The target was a CARD domain-containing protein from Elopomorpha, or possibly one domain of it: MGSVSTDSERAGAAQLVSAQSAPAPQSAVVRFVDDHRAELIQRVTLVEPIADALKHLIQDEAYSNIRAARTSQEKMRVLYQALHSGGPVLKAAFYTALYQKEPHLVQHLGAV

The starting antibody Fv, with VH and VL each numbered sequentially, was: VH: QVQLQESGPGLVAPSQSLSITCTVSGFSFDDSNFNWVRQPPGKGLEWLGMIEDDGDPKYNSALKSRLSISKDNSKSQVFLKMNSLHTDDTARYYCARDLANIMAYWGQGTTVTVSS VL: DIVLTQSPASLSASVGETVTITCRASGNARGWLAWYQQKQGKSPQLLVYYADFLLDGVPSRFSGSGSGTQYSLKINSLQPDDFGSYYCQHFFPTTTFGGGTKLEIK

A model of the two together, with the target as the first chain:
Amino acid sequence: MGSVSTDSERAGAAQLVSAQSAPAPQSAVVRFVDDHRAELIQRVTLVEPIADALKHLIQDEAYSNIRAARTSQEKMRVLYQALHSGGPVLKAAFYTALYQKEPHLVQHLGAV
Amino acid sequence: QVQLQESGPGLVAPSQSLSITCTVSGFSFDDSNFNWVRQPPGKGLEWLGMIEDDGDPKYNSALKSRLSISKDNSKSQVFLKMNSLHTDDTARYYCARDLANIMAYWGQGTTVTVSS
Amino acid sequence: DIVLTQSPASLSASVGETVTITCRASGNARGWLAWYQQKQGKSPQLLVYYADFLLDGVPSRFSGSGSGTQYSLKINSLQPDDFGSYYCQHFFPTTTFGGGTKLEIK
């Protein structure tokens, strides 16, 4: 018969301080990706090379759907769905890949 | 869980070559990039180079002539070779996994002393 | 290649104070900048990446900022656990580290 002191914090913390901290400021890179969605969907042509650079961060199904889409615009829409789900780290990685593959477009839109 | 462990010679004479192996366990060795960073005693971090997932190495331009980085996917190992050692090459040598340009996973490092 | 000049080289501060460490790049770093903390005898630990992203698990009293050639790491309300060395890093297309800042807590 062991004497184990059970941490009652679990029962008492059921109402959890849901840490609704104020939203952290978004980085300029994430804002760039979010703010230029419409123009990037229309103008990016090297979508598959960009997706290849992100393959290690996106789910296999999302990657396959990007490659299966017929137009660059459709590929970009699928990619943006993955970016939305993947959050700010994936968006930052996308910005870097975008800069590498389409540097003139990024610079035209106002590179960070 | 990703783990990196460096293994090196400990003590090496000047003018000889240094060889260090980074053994990686966990997922995704083949599709990861790896970096080498050193730190002389009491000094800052110095990037030596990296190897991309496709085996393409890049080097610190100041040290490039003495460095070689390679890997063996079948053994999950990354290799650093440095020729023509000086006592200034005494340092702790780290390998680090680079995922999306983020070095969040570091080995504990191995100390190499260059001395007669 | 980008050269990073980090300042100050060392500083002392009391628990509860706010400190700022700066990193100046020799050319436009374009936000490809990270900050690391290294405690004595330990490997570096990533704090901030892409200039102002805080890695999950890092206390919110840490924040990064900057663009172009000027970048900063700010530590609000210093804690005893915050002492150690801090390094900035430029990471694309190749990597460079700043010279480091040693933070000593009184």

All structures and binding outcomes described here were derived from computed models of the interface, and none was measured.

## Round 1

VH I102F and VL Y50G together made the modelled interaction much weaker than that of the starting design. VL Y50 had rested against target V29 and A92 and hydrogen-bonded to T96, while VH I102 had no stable contact with the target. The variant could not be placed reliably, so a gap left by glycine and crowding by phenylalanine both remained possible causes.

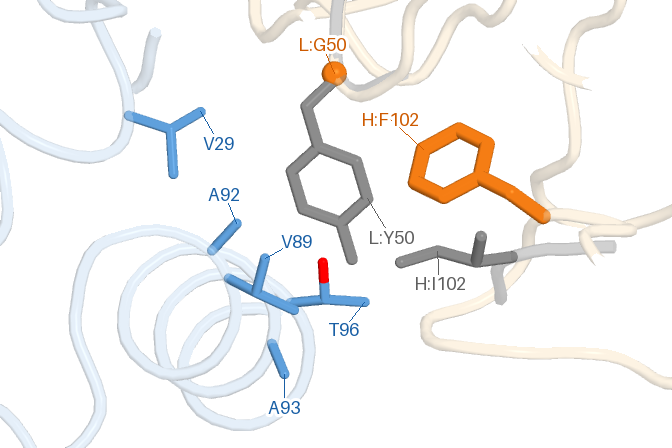
VL Y50G and VH I102F overlaid on the earlier pose near target V29, A92 and T96, with old side chains gray, new ones orange and target residues blue. Throughout, dashed lines are the polar contacts of just the one model drawn; the discussion ignores those that don't recur across predictions.

## Round 2

Combining VH L99F with VL D52G and F53R was predicted to impair binding. In the starting design, VH L99 lay against target H56 and L57, VL D52 against target S27, and VL F53 across target S27, V30, P88 and A92. Arginine may have suited that largely nonpolar patch poorly, but the variant gave no dependable pose in which to check this.

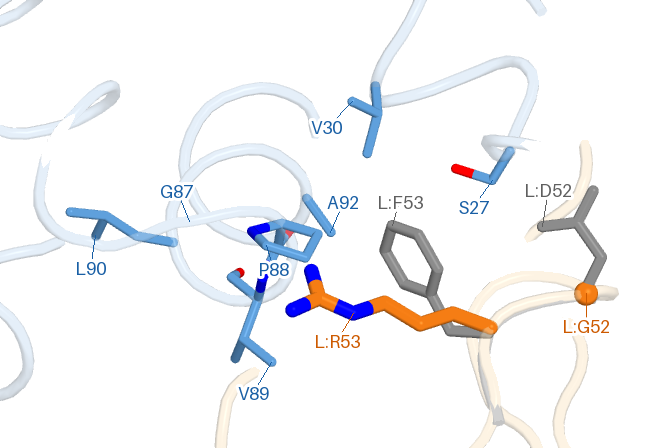
VL F53R and D52G overlaid on the earlier pose near target S27, V30, P88 and A92.

## Round 3

With VL W32M and D52Q, the design came out far behind the start in the prediction. VL W32 had covered target Y95, T96 and Y99 and formed a hydrogen bond to T96. Methionine has neither the broad ring nor its NH donor, which plausibly mattered, although the new pose was uncertain and the mutation beside target S27 could also have contributed.

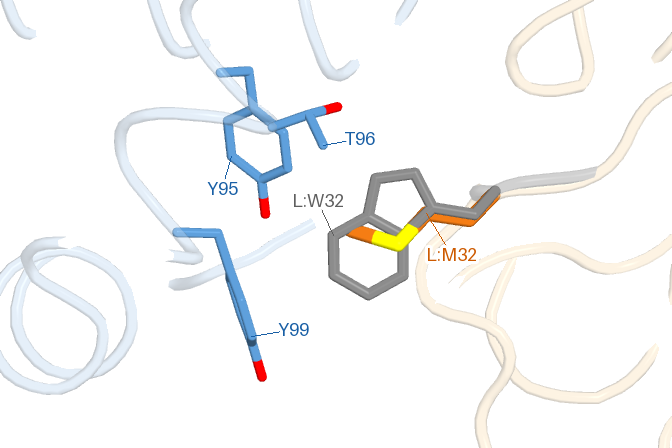
VL W32M overlaid on the earlier pose beside target Y95, T96 and Y99.

## Round 4

VH I102V and VL Y50T left predicted binding about unchanged, and the start remained the running best. Neither residue at VH 102 engaged the target steadily. Threonine at VL 50 lost the hydrogen bond to target T96 and only grazed S27, V29 and A92, but VL Y49 gained contact with target A92, perhaps in compensation. Tyrosine at VL 50 therefore appeared replaceable in this setting.

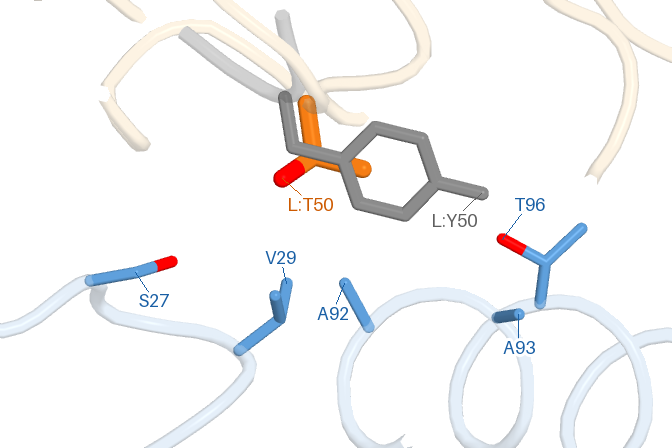
VL Y50T beside target S27, V29, A92 and T96.

## Round 5

A variant carrying VH A100W with VL R30P and Y50L was less likely to bind than the start, by the model. VH A100 had brushed target H56, L57 and A93, where tryptophan may have been too large. Proline and leucine also removed the side chains that hydrogen-bonded to target Y99 and T96, respectively. No reliable pose emerged to help distinguish these explanations.

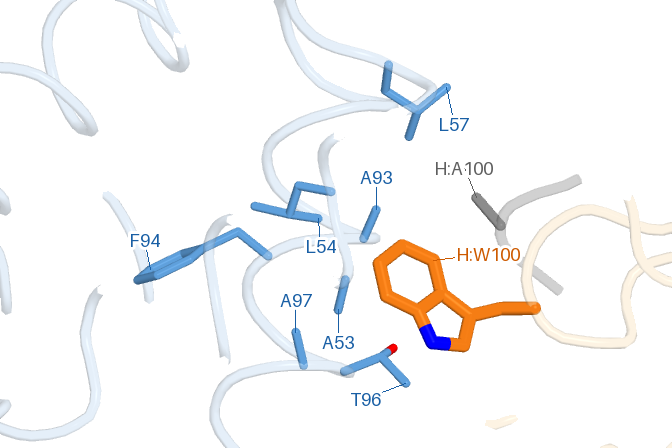
VH A100W overlaid on the earlier pose among target L54, L57, A93 and A97.

## Round 6

The modelled interaction weakened greatly with VH D31L and VL R30F and W32Y, so the start was again retained. VH D31 had only skimmed target H56, whereas VL R30 and W32 had hydrogen-bonded to target Y99 and T96, respectively. Tyrosine may not reproduce the reach and donor geometry of tryptophan, but the accompanying mutations and an unresolved pose kept this tentative.

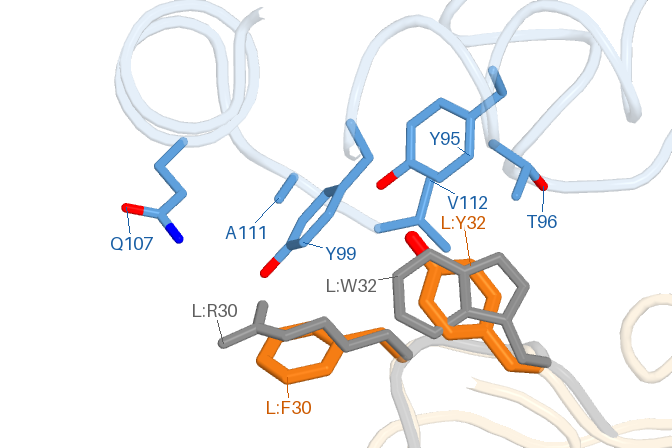
VL W32Y and R30F overlaid on the earlier pose near target Y95, T96 and Y99.

## Round 7

VH L99Y and N101F were predicted to improve binding greatly, and both entered the running best. Where VH N101 had scarcely reached target T96, phenylalanine lay across A93, T96 and A97. Such small helical side chains can leave room for a ring while offering it methyl groups to cover. As the pose shifted, VH Y99 kept the packing on target L57 but not H56, and VH D31 gained a salt bridge to target K55. The benefit could not be divided between the two mutations.

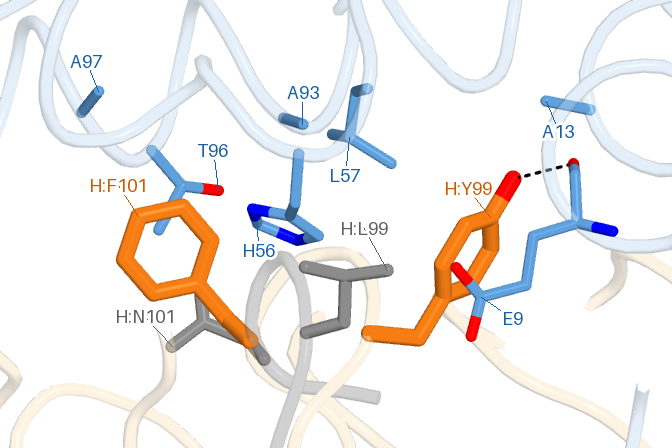
VH L99Y and N101F near target L57, A93, T96 and A97, with the old binder overlaid on the new pose.

## Round 8

VH D53I and F101Q put the design far behind the new running best in the prediction. Glutamine still touched target T96 and hydrogen-bonded to it, but no longer covered A93 or A97. VH 53 lost its faint contact with target D52, and the shifted pose lacked the salt bridge to target K55. A polar bond seemed a poor exchange for the ring's packing, although F101Q was not tested alone.

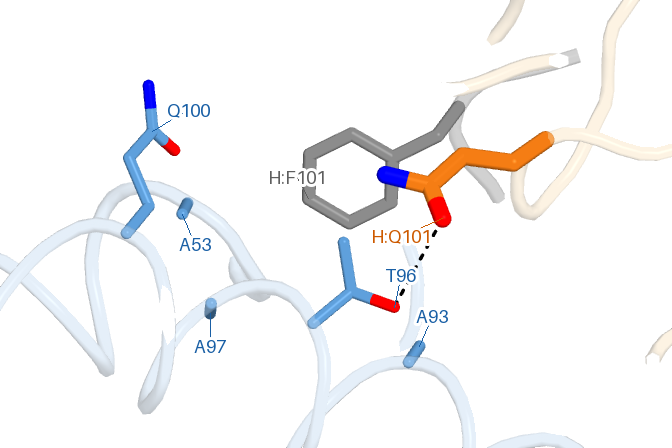
VH F101Q beside target A93, T96 and A97.

## Round 9

The single mutation VL G31F strengthened the modelled interaction and was carried forward. Glycine had made only glancing contact with target P25, whereas phenylalanine reached A28, V29 and V112 in an adjusted pose. The gain probably came from covering nonpolar surface that a residue without a side chain had left unused.

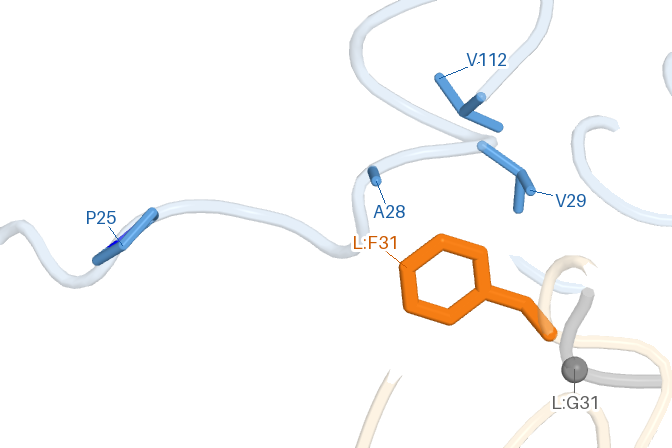
VL G31F among target P25, A28, V29 and V112.

## Round 10

By the model, VH Y105N made binding less likely than for the running best. Neither tyrosine nor asparagine held a steady contact with the target, so direct contacts did not explain the result. The pose moved and the backbone hydrogen bond between VH A100 and target H56 disappeared, suggesting an indirect effect through the CDR-H3 loop.

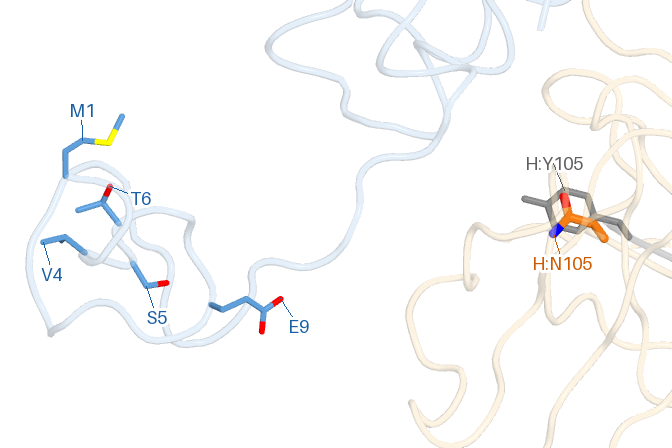
VH Y105N with target V4, S5, T6 and E9.

## Round 11

VH F101Q and Y105G, together with VL F31M, were predicted to impair binding severely. Glutamine barely met target T96, leaving the rest of the former ring's patch uncovered, while methionine retained target V29 and V112 but not A28. In the shifted pose VL D52 gained contact with target S27, and VH A100 lost its bond to target H56. The losses echoed rounds 8 and 10 and may have been cumulative.

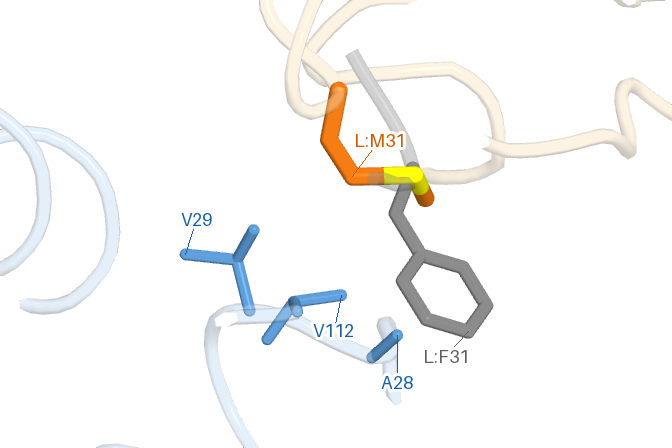
VL F31M beside target A28, V29 and V112.

## Round 12

A much weaker modelled interaction followed from VH Y105R with VL R30D and F53R. The binder adopted a different pose, in which VL 30 left target Y99 for P25 and Q26, hydrogen-bonding to the Q26 backbone. VL 53 exchanged target S27, V30 and P88 for V89, and VH 105 still had no stable partner. The new contacts apparently did not make up for the original arrangement.

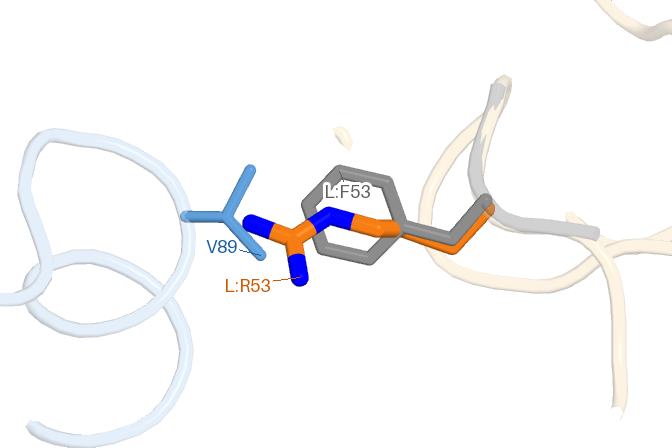
VL F53R near target V89, with the old binder overlaid on the new pose.

## Round 13

VH A104E alone came out far behind the running best in the prediction. This position had no persistent target contact before or after, yet the pose shifted, separating VL F53 from target V30 and breaking the bond between VH A100 and target H56. A larger, charged side chain near the base of CDR-H3 may have disturbed how the loop was seated.

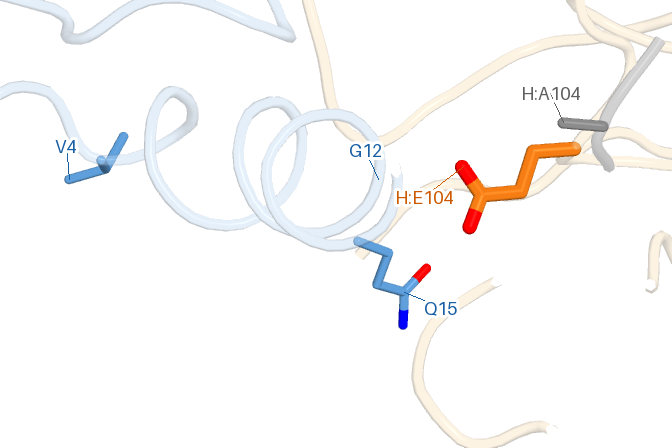
VH A104E with target V4, G12 and Q15.

## Round 14

Pairing VL W32Y with Y50R made the design far less likely to bind, according to the model. Both original residues had hydrogen-bonded to target T96, with the tryptophan also lying against target Y95 and Y99 and the tyrosine against target A92. No trustworthy pose was obtained. The result agreed with a preference for tryptophan at VL 32, though arginine could have carried its own cost.

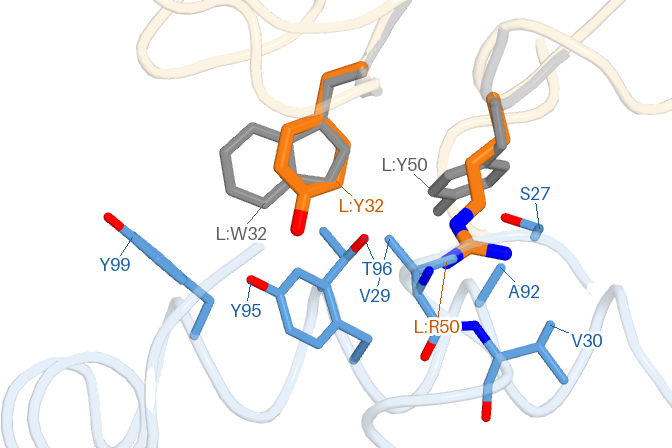
VL Y50R and W32Y overlaid on the earlier pose near target A92, Y95, T96 and Y99.

## Round 15

On its own, VL R30V weakened the modelled interaction. Arginine had lain against target Y99, whereas valine touched V112 instead, and the accompanying shift removed the hydrogen bond from VH A100 to target H56. The long chain and flat guanidinium group of arginine probably suited the tyrosine ring better than a short, branched side chain did.

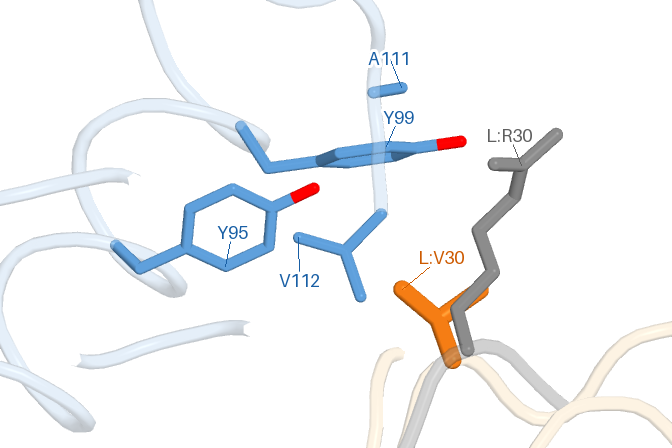
VL R30V near target Y99 and V112.

## Round 16

VH G26N and A100M were predicted to impair binding. VH 26 had no steady target contact in either form. Alanine at VH 100 had sat against target L57 with a backbone hydrogen bond to H56, but methionine contacted target A93 instead. VH F101 lost target A93 and A97, although VL F53 gained target A92. As with tryptophan in round 5, extra bulk at VH 100 may have displaced the loop.

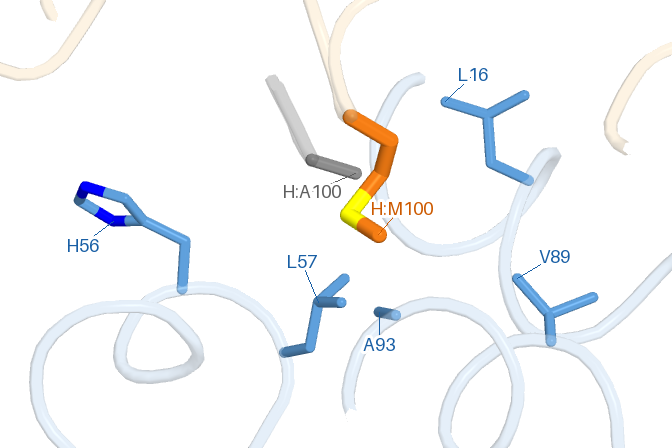
VH A100M among target H56, L57 and A93.

## Round 17

With VH F27I and Y99K and VL L55Y, the design fell far behind in the prediction, leaving the round 9 design as the running best. Lysine preserved contact with target L57, but both VH 99 and VL 55 lost target L16, and VH 27 remained uninvolved. Although VL D52 gained target S27, VH A100 lost its bond to target H56 and VH F101 withdrew from target A93 and A97. This wider disturbance of CDR-H3 was a plausible cause.

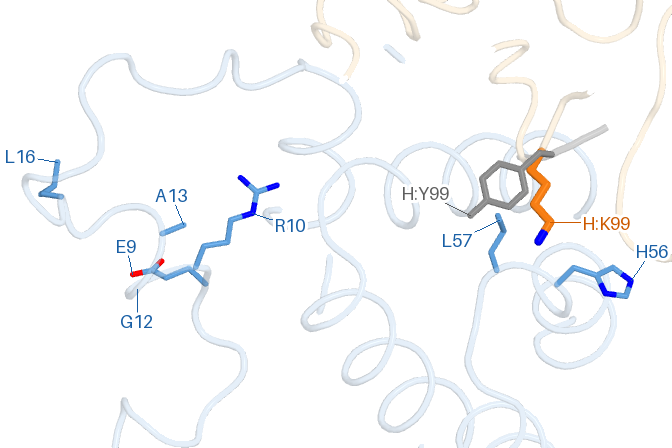
VH Y99K near target L16, H56 and L57.

## Round 18

VH D53N and D98N, combined with VL P93N, strengthened the modelled interaction and were adopted into the running best. None of the original residues had engaged the target steadily. VH N53 now hydrogen-bonded to the backbone of target D52, VL N93 bonded to target Q100, and VH N98 lightly touched target H56.

The pose also shifted. VL R30 gained a hydrogen bond to the backbone of target V112, VL F53 reached target V89, VL F31 traded target A28 and V112 for Y95, and VL Y50 lost its bond to target T96. Asparagine supplies a donor that aspartate and proline lack, which may explain the gain, but no single mutation could be credited.

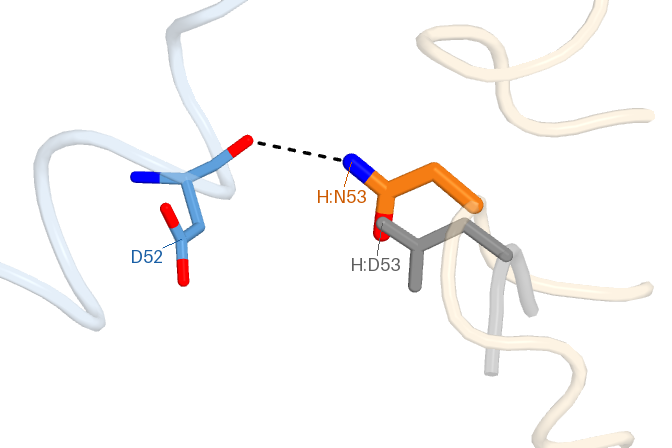
VH D53N beside target D52.

## The resulting design and the target's preferences

The best design overall came from round 18 and carried VH D53N, D98N, L99Y and N101F with VL G31F and P93N: VH: QVQLQESGPGLVAPSQSLSITCTVSGFSFDDSNFNWVRQPPGKGLEWLGMIENDGDPKYNSALKSRLSISKDNSKSQVFLKMNSLHTDDTARYYCARNYAFIMAYWGQGTTVTVSS VL: DIVLTQSPASLSASVGETVTITCRASGNARFWLAWYQQKQGKSPQLLVYYADFLLDGVPSRFSGSGSGTQYSLKINSLQPDDFGSYYCQHFFNTTTFGGGTKLEIK

It came out far ahead of the start in the prediction, with a confidently modelled interface.

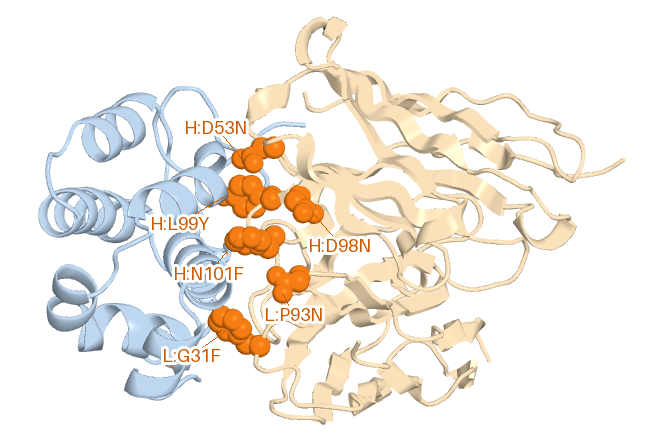
The whole final complex, with the target pale blue, the binder pale orange and side chains that differ from the start as orange spheres.

The predictions favored aromatic side chains along the target helix spanning P88 to Q100. VH F101 covered target A93, T96 and A97, while VL W32 lay against target Y95 and Y99 and hydrogen-bonded to T96. VL Y49 and F53 occupied the end around target V89, and VL F92 the end around target Q100. VL F31, which finished against target V29, A92 and Y95, was the only improvement demonstrated in isolation.

At the neighboring target helix, the favored arrangement placed VH Y99 and a small VH A100 against target L57, with a backbone hydrogen bond from the alanine to target H56. Polar contacts completed the interface: acidic VH D31 with target K55, the long side chain of VL R30 with target Y99, and the asparagines at VH 53 and VL 93 with the target D52 backbone and Q100, respectively.

The predictions disfavored VL R30V, as well as VH A104E and Y105N, even though those two VH positions made no steady target contact. Evidence from combined mutations also argued, less directly, against bulk at VH 100, glutamine at VH 101, arginine at VL 53 and replacement of VL W32. Overall, the models favored rings over the target's nonpolar helical surface, polar partners around them and a CDR-H3 loop that stayed seated against target H56.